Researcher: The target is an ECF-subfamily RNA polymerase sigma-70 factor from Reichenbachiella, with this sequence: MSHTLDQNHLDQNFKVLYFEYYATAQRTAMYVLKQADAAEDVAQNVFLKLWDKRDQLDQLNNPKAYIIQMARNGALDVIKKVAHLSEEHIPLVFEEEFADESVENEEMRQAIEKAVAELSPKCRLVFSLSRFEGLSNSEIAEHLDVSIRTVETQISNALKSFRTDLRHYFVEFLGWVIFVASQSIS

The starting minibinder is: PPNFLNPDGSLSYPGRQLARIFGPPVARALPRASRRDDPVDAARDLLRDSDFRPDEIDDLLERAVRRR

Structure prediction before any mutation:
Amino acid sequence: MSHTLDQNHLDQNFKVLYFEYYATAQRTAMYVLKQADAAEDVAQNVFLKLWDKRDQLDQLNNPKAYIIQMARNGALDVIKKVAHLSEEHIPLVFEEEFADESVENEEMRQAIEKAVAELSPKCRLVFSLSRFEGLSNSEIAEHLDVSIRTVETQISNALKSFRTDLRHYFVEFLGWVIFVASQSIS
Amino acid sequence: PPNFLNPDGSLSYPGRQLARIFGPPVARALPRASRRDDPVDAARDLLRDSDFRPDEIDDLLERAVRRR
């Protein structure tokens, strides 16, 4: 009875983390690897390791950061072992809602995703943690064990690359902003 | 209709992705854009807190004005 209740509590703690953060681990690995099968394997291995430590999960001060660190490290280890992974597709963000996409929206989405995919692995990870995971520069610096200046430089480098690669989308977007700001009541 | 908006006037998925590239303060401010006497200055003000450098914003805005 008591032992069974203790095991159910530990299993439930693990299930909460799995449900809440599995996609986070997968996205983190994907930002590094740009390969869905390898990123899935990394995410699964992260949670196998968390299962082995399930009696210690209440001790985590920041489970999200810990899981991101494990996924990043696992993905970097994969890069070290396999020099020529296929780099065909990176989702920018999992959809927050289900929506039909027009052909024109799909082309823009693919262009943005390609521009992110062309960043170096560490630059792509820094940019993606900032923009798609919402981490602060100090949080990213802590997780990646780099200075905050390095984080700021990587974000600046990503934006410089995007200004070149996505220029016409930015120009169209800003033209729309100007149009909205210029609308008259007349 | 522009790719950046849904029919109800909210930002589309690609519009939200572009706003995210500029940075979280810009992504929060863009849906609230209001009419100004100088719309280019209004756009510059909305982008003041972006992670792009001010000279980069000015270059993009100059190109956007020339397309109009």

Modeller: All the structures and shifts in binding discussed here come from computation, not measurement.

Researcher: The first round is R20E. In the binder's first helix, R20 forms a salt bridge with target E96, hydrogen-bonds through the backbone to R131 and rests against F132. What happens?

Modeller: Predicted binding is reduced, and the binder has no reliable placement. Glutamate probably turns the attraction to E96 into repulsion.

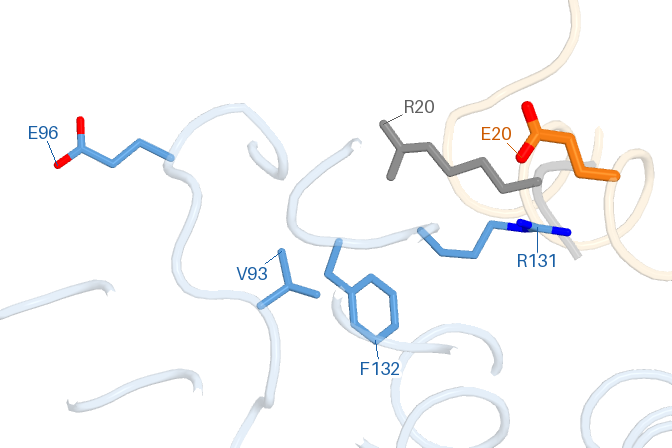
R20E near target E96, R131 and F132, with the old side chain gray, the new one orange and target residues blue. Each close-up shows one of several predicted models, with close polar atoms joined by dashes; a bond that most other predictions lack is treated as absent in the text.

Researcher: Back on the starting design, what about P39D+L60I? P39 in helix 3 touches target I178, A181 and S182; L60 in helix 4 touches target R163, F170 and L174.

Modeller: The pair underperforms in silico, with no trustworthy pose. A charge beside I178 or a β-branched side chain in helix 4 could each be responsible.

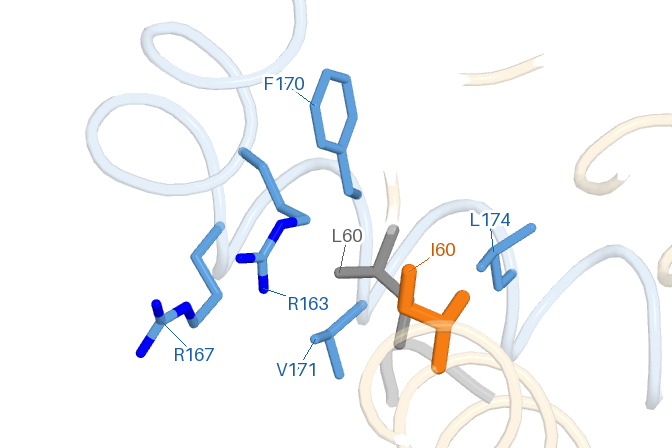
L60I laid onto the earlier design's pose, near target R163, F170 and L174.

Researcher: And F22N? This helix 1 phenylalanine lies against target F170 and F173.

Modeller: Predicted binding is reduced, and the pose becomes uncertain. A small, polar asparagine is likely a poor partner for those aromatic rings.

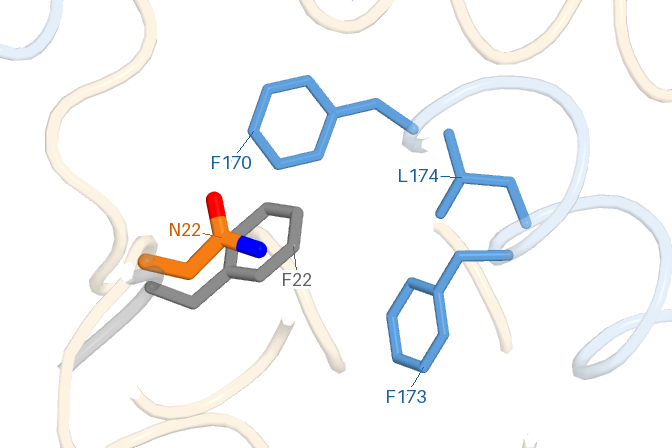
F22N beside target F170, F173 and L174.

Researcher: Next is F4L+R36Y, both in loops. F4 contacts target M108, E172, F173 and W176, while R36 grazes target A181.

Modeller: Predicted binding is essentially unchanged, so the starting design remains the current lead. L4 keeps only F173 and W176, and Y36 brushes target I185. Gains and losses elsewhere may cancel out.

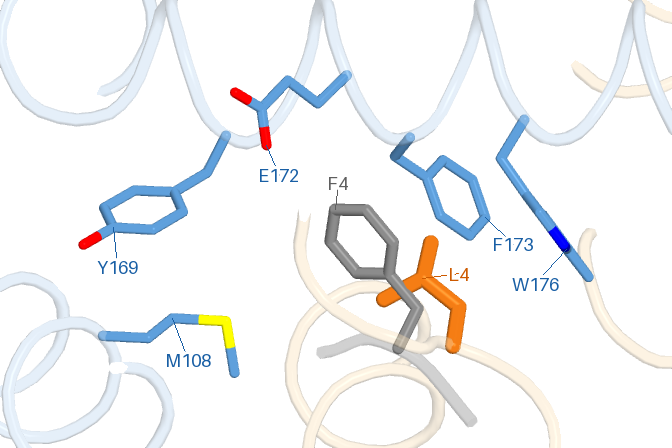
F4L among target M108, E172, F173 and W176.

Researcher: What about P2D+A43D? P2 in the N-terminal loop just reaches target W176, and A43 in helix 3 lightly touches target V177 and I178.

Modeller: This variant underperforms in silico and has no dependable pose. Both changes put charge near hydrophobic surface, where shedding water is probably costly, but their effects can't be separated.

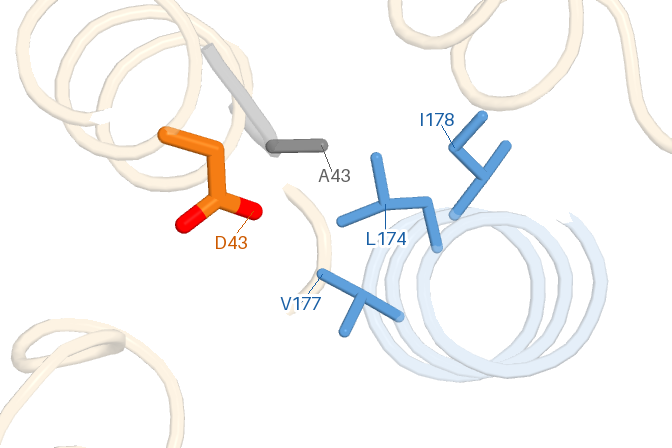
A43D laid onto the earlier design's pose, near target L174, V177 and I178.

Researcher: Then P1M, at the binder's N-terminus, where proline makes no lasting contact with the target?

Modeller: Predicted binding is greatly improved, and this becomes the current lead. M1 settles against target H168, Y169 and E172. Binder P2, L5 and L11 also gain target E104, V180 and F173, respectively, although Y13 loses R109. The long, flexible side chain seems to anchor the whole loop.

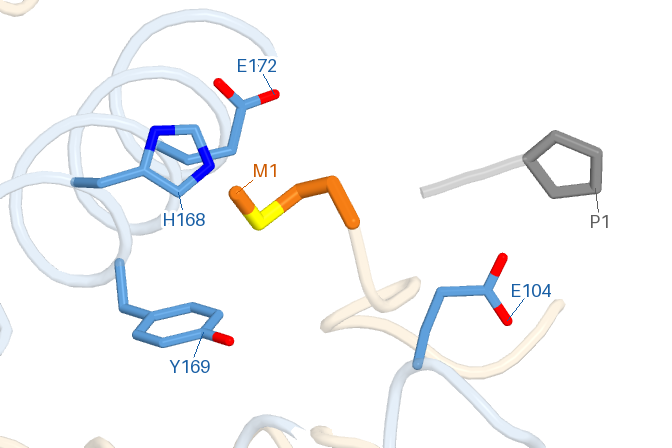
P1M with the old binder laid onto the new pose, near target H168, Y169 and E172.

Researcher: With M1 in place, how does F52L+L60I fare? F52, in the loop before helix 4, contacts target L159 and F170; L60 contacts target F170 and L174.

Modeller: It underperforms in silico by a wide margin, with no reliable placement. Both changes reshape side chains that meet F170, which may disrupt the fit there.

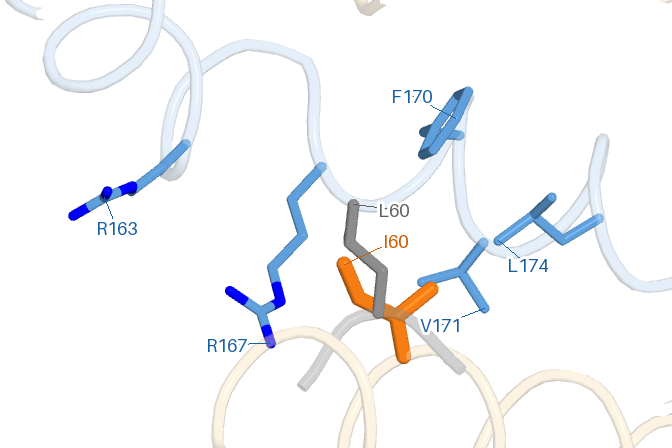
L60I near target R163, F170 and L174.

Researcher: And F52L+R53K? F52 again starts against target L159 and F170, and its loop neighbour R53 skims target S156 and K160.

Modeller: Predicted binding is reduced. L52 keeps L159 but loses F170, and K53 finds no stable partner. Leucine may be too short here, though F52L never appears alone.

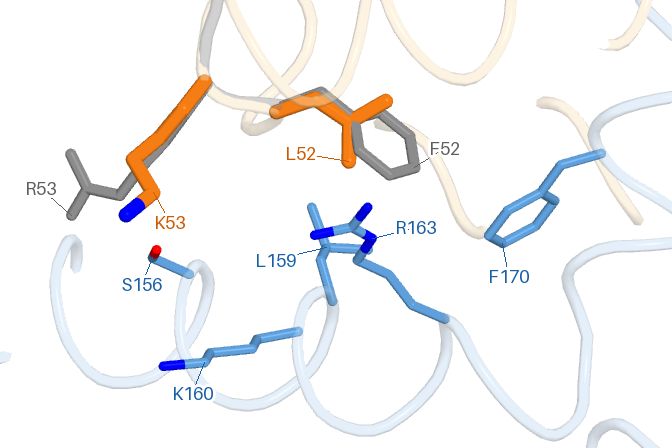
F52L+R53K near target S156, L159, K160 and F170.

Researcher: What does Q17L do? In the current lead, this helix 1 glutamine only brushes target E95 and M108.

Modeller: It underperforms in silico. L17 nestles against target M108 and I112, and binder D51 gains L159, but binder L60 loses L174. The extra hydrophobic contact looks suitable, so the contacts don't readily explain the decline.

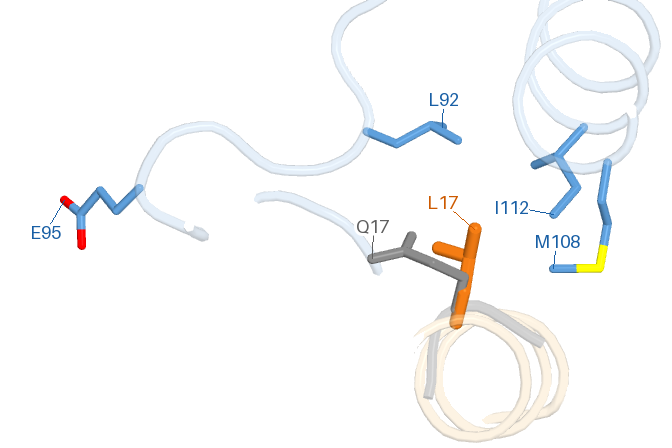
Q17L near target E95, M108 and I112.

Researcher: How about D37M, in the loop before helix 3, where aspartate grazes target I185?

Modeller: Predicted binding is sharply reduced. M37 also just grazes I185, while binder I21 and F22 lose target F170 and F173, respectively, amid other shifts. Aspartate may help shape the binder's loop, but nothing local accounts for so large a drop.

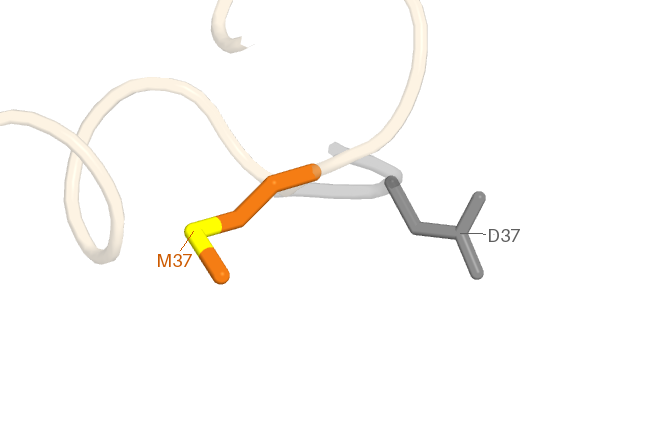
D37M with the old binder laid onto the new pose, and no target residue close enough to be drawn.

Researcher: Now L46F+R63E. L46 in helix 3 touches target V177. R63 in helix 4 lies against target V171 and R167, close to the latter's positive charge.

Modeller: The pair strongly outperforms the current lead in silico and replaces it. F46 keeps V177 and adds target F173; E63 keeps V171 and forms a salt bridge with R167. Aromatic packing and swapping repulsion for attraction are both plausible reasons, and neither can take sole credit.

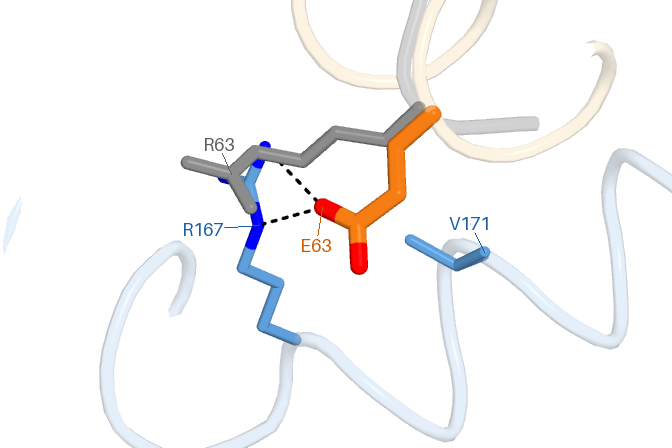
R63E beside target R167 and V171.

Researcher: On top of M1, F46 and E63, what about A19P? This helix 1 alanine has only a glancing contact with target F173.

Modeller: Predicted binding is reduced. P19 sits more firmly against F173, but binder M1 loses target Y169 and E172, and P2 loses E104. Proline lacks a backbone NH and may distort the helix, shifting the N-terminal loop.

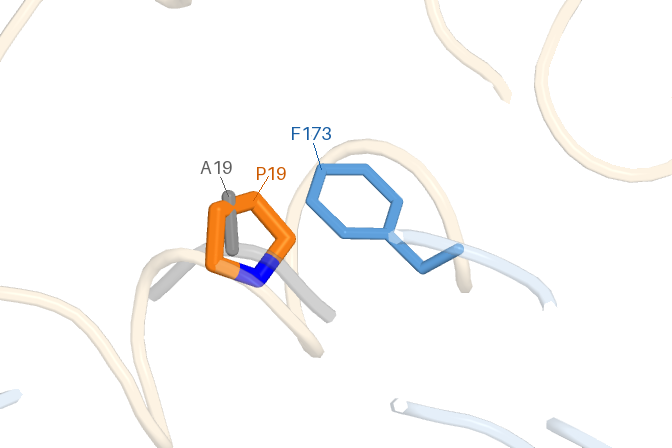
A19P next to target F173.

Researcher: And L11M+R20Q? Loop residue L11 touches target F173. R20 now rests against target F94 and R131, with a backbone hydrogen bond to the latter.

Modeller: Predicted binding is about unchanged, so neither change is kept. M11 holds F173 and adds target W176, while Q20 loses F94 but hydrogen-bonds to R131. Position 20 may accept a neutral polar residue more readily than an acidic one, though M11 could be compensating.

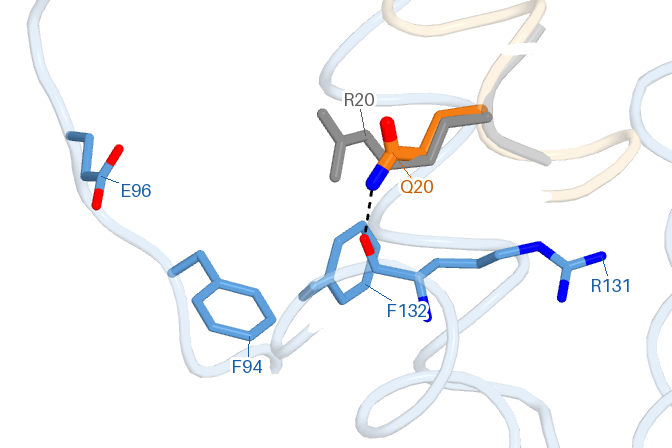
R20Q near target F94, E96, R131 and F132.

Researcher: What comes of P24R+F46M? P24 in helix 2 lies against target R131, and F46 against target F173 and V177.

Modeller: That combination underperforms in silico. R24 leaves R131 and only skims target G134, M46 loses F173, and binder D59 loses its salt bridge with target R163. Either a positive charge near R131 or the missing ring could be to blame.

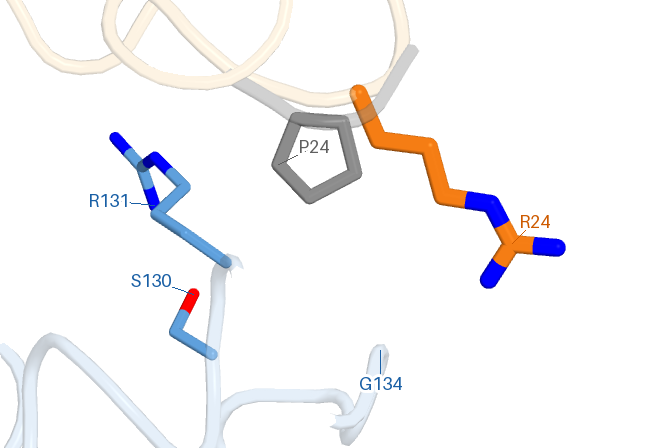
P24R near target S130, R131 and G134.

Researcher: How about F4I+L60W? In the current lead, F4 contacts target M108, E172 and F173, and L60 contacts target R167 and F170.

Modeller: Predicted binding is greatly reduced. I4 touches only F173 and target W176. W60 adds target R163, V171 and L174, but binder L5, L11 and L18 lose V180, F173 and F170, respectively. Tryptophan's bulk may displace the binder, or isoleucine may unsettle the loop.

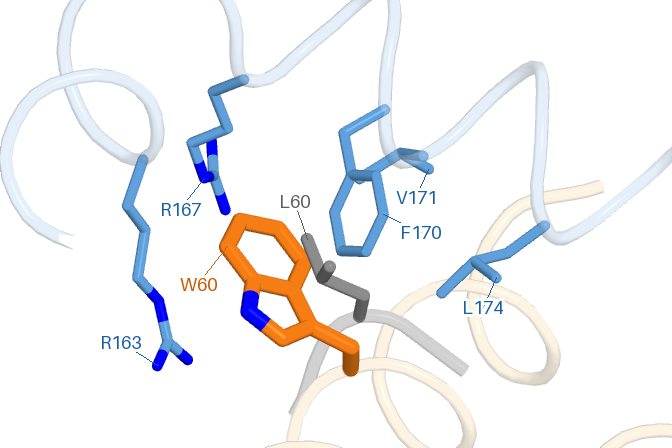
L60W among target R163, R167, F170, V171 and L174.

Researcher: And F4L alone, again replacing the ring that meets target M108, E172 and F173?

Modeller: It underperforms heavily in silico. L4 keeps E172 and F173 but loses M108, while binder L5 loses target V180 and P24 loses R131. F4L+R36Y was neutral on the starting design, so the ring may matter more once M1 anchors the loop, or R36Y may have masked the cost.

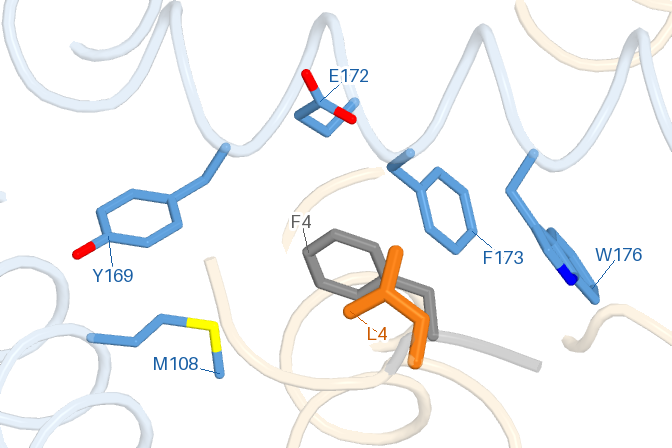
F4L near target M108, Y169, E172, F173 and W176.

Researcher: Which design is best overall?

Modeller: The one carrying P1M+L46F+R63E, with a confidently modelled interface and predicted binding greatly improved over the start: MPNFLNPDGSLSYPGRQLARIFGPPVARALPRASRRDDPVDAARDFLRDSDFRPDEIDDLLEEAVRRR

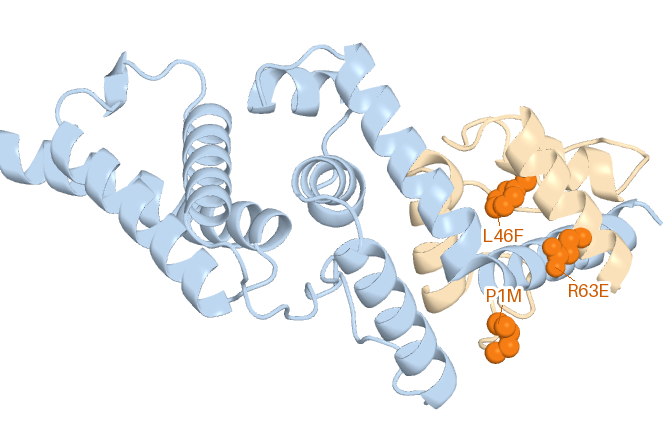
The final complex, with the target pale blue, the binder pale orange and side chains that differ from the start as orange spheres.

Researcher: What does this target want from a binder?

Modeller: The predictions favor hydrophobic coverage of the target's helical surface around F170, F173, L174 and V177. Binder L18, I21, F22, F46, F52 and L60 supply much of it. The best design has phenylalanine at 22, 46 and 52 and leucine at 60, though only position 22 is changed in isolation. In the N-terminal loop, the predictions favor methionine at 1, against target H168, Y169 and E172, together with phenylalanine at 4.

Around that patch, they favor acids facing the target's arginines: binder D51 with R131, E56 and D59 with R163, and D59 and E63 with R167. Binder position 20 appears to suit arginine or perhaps glutamine.

They argue against glutamate at 20, asparagine at 22, proline at 19 and, less conclusively, aspartate facing hydrophobic target surface. Added hydrophobicity is not enough in itself, since Q17L and D37M both reduce predicted binding.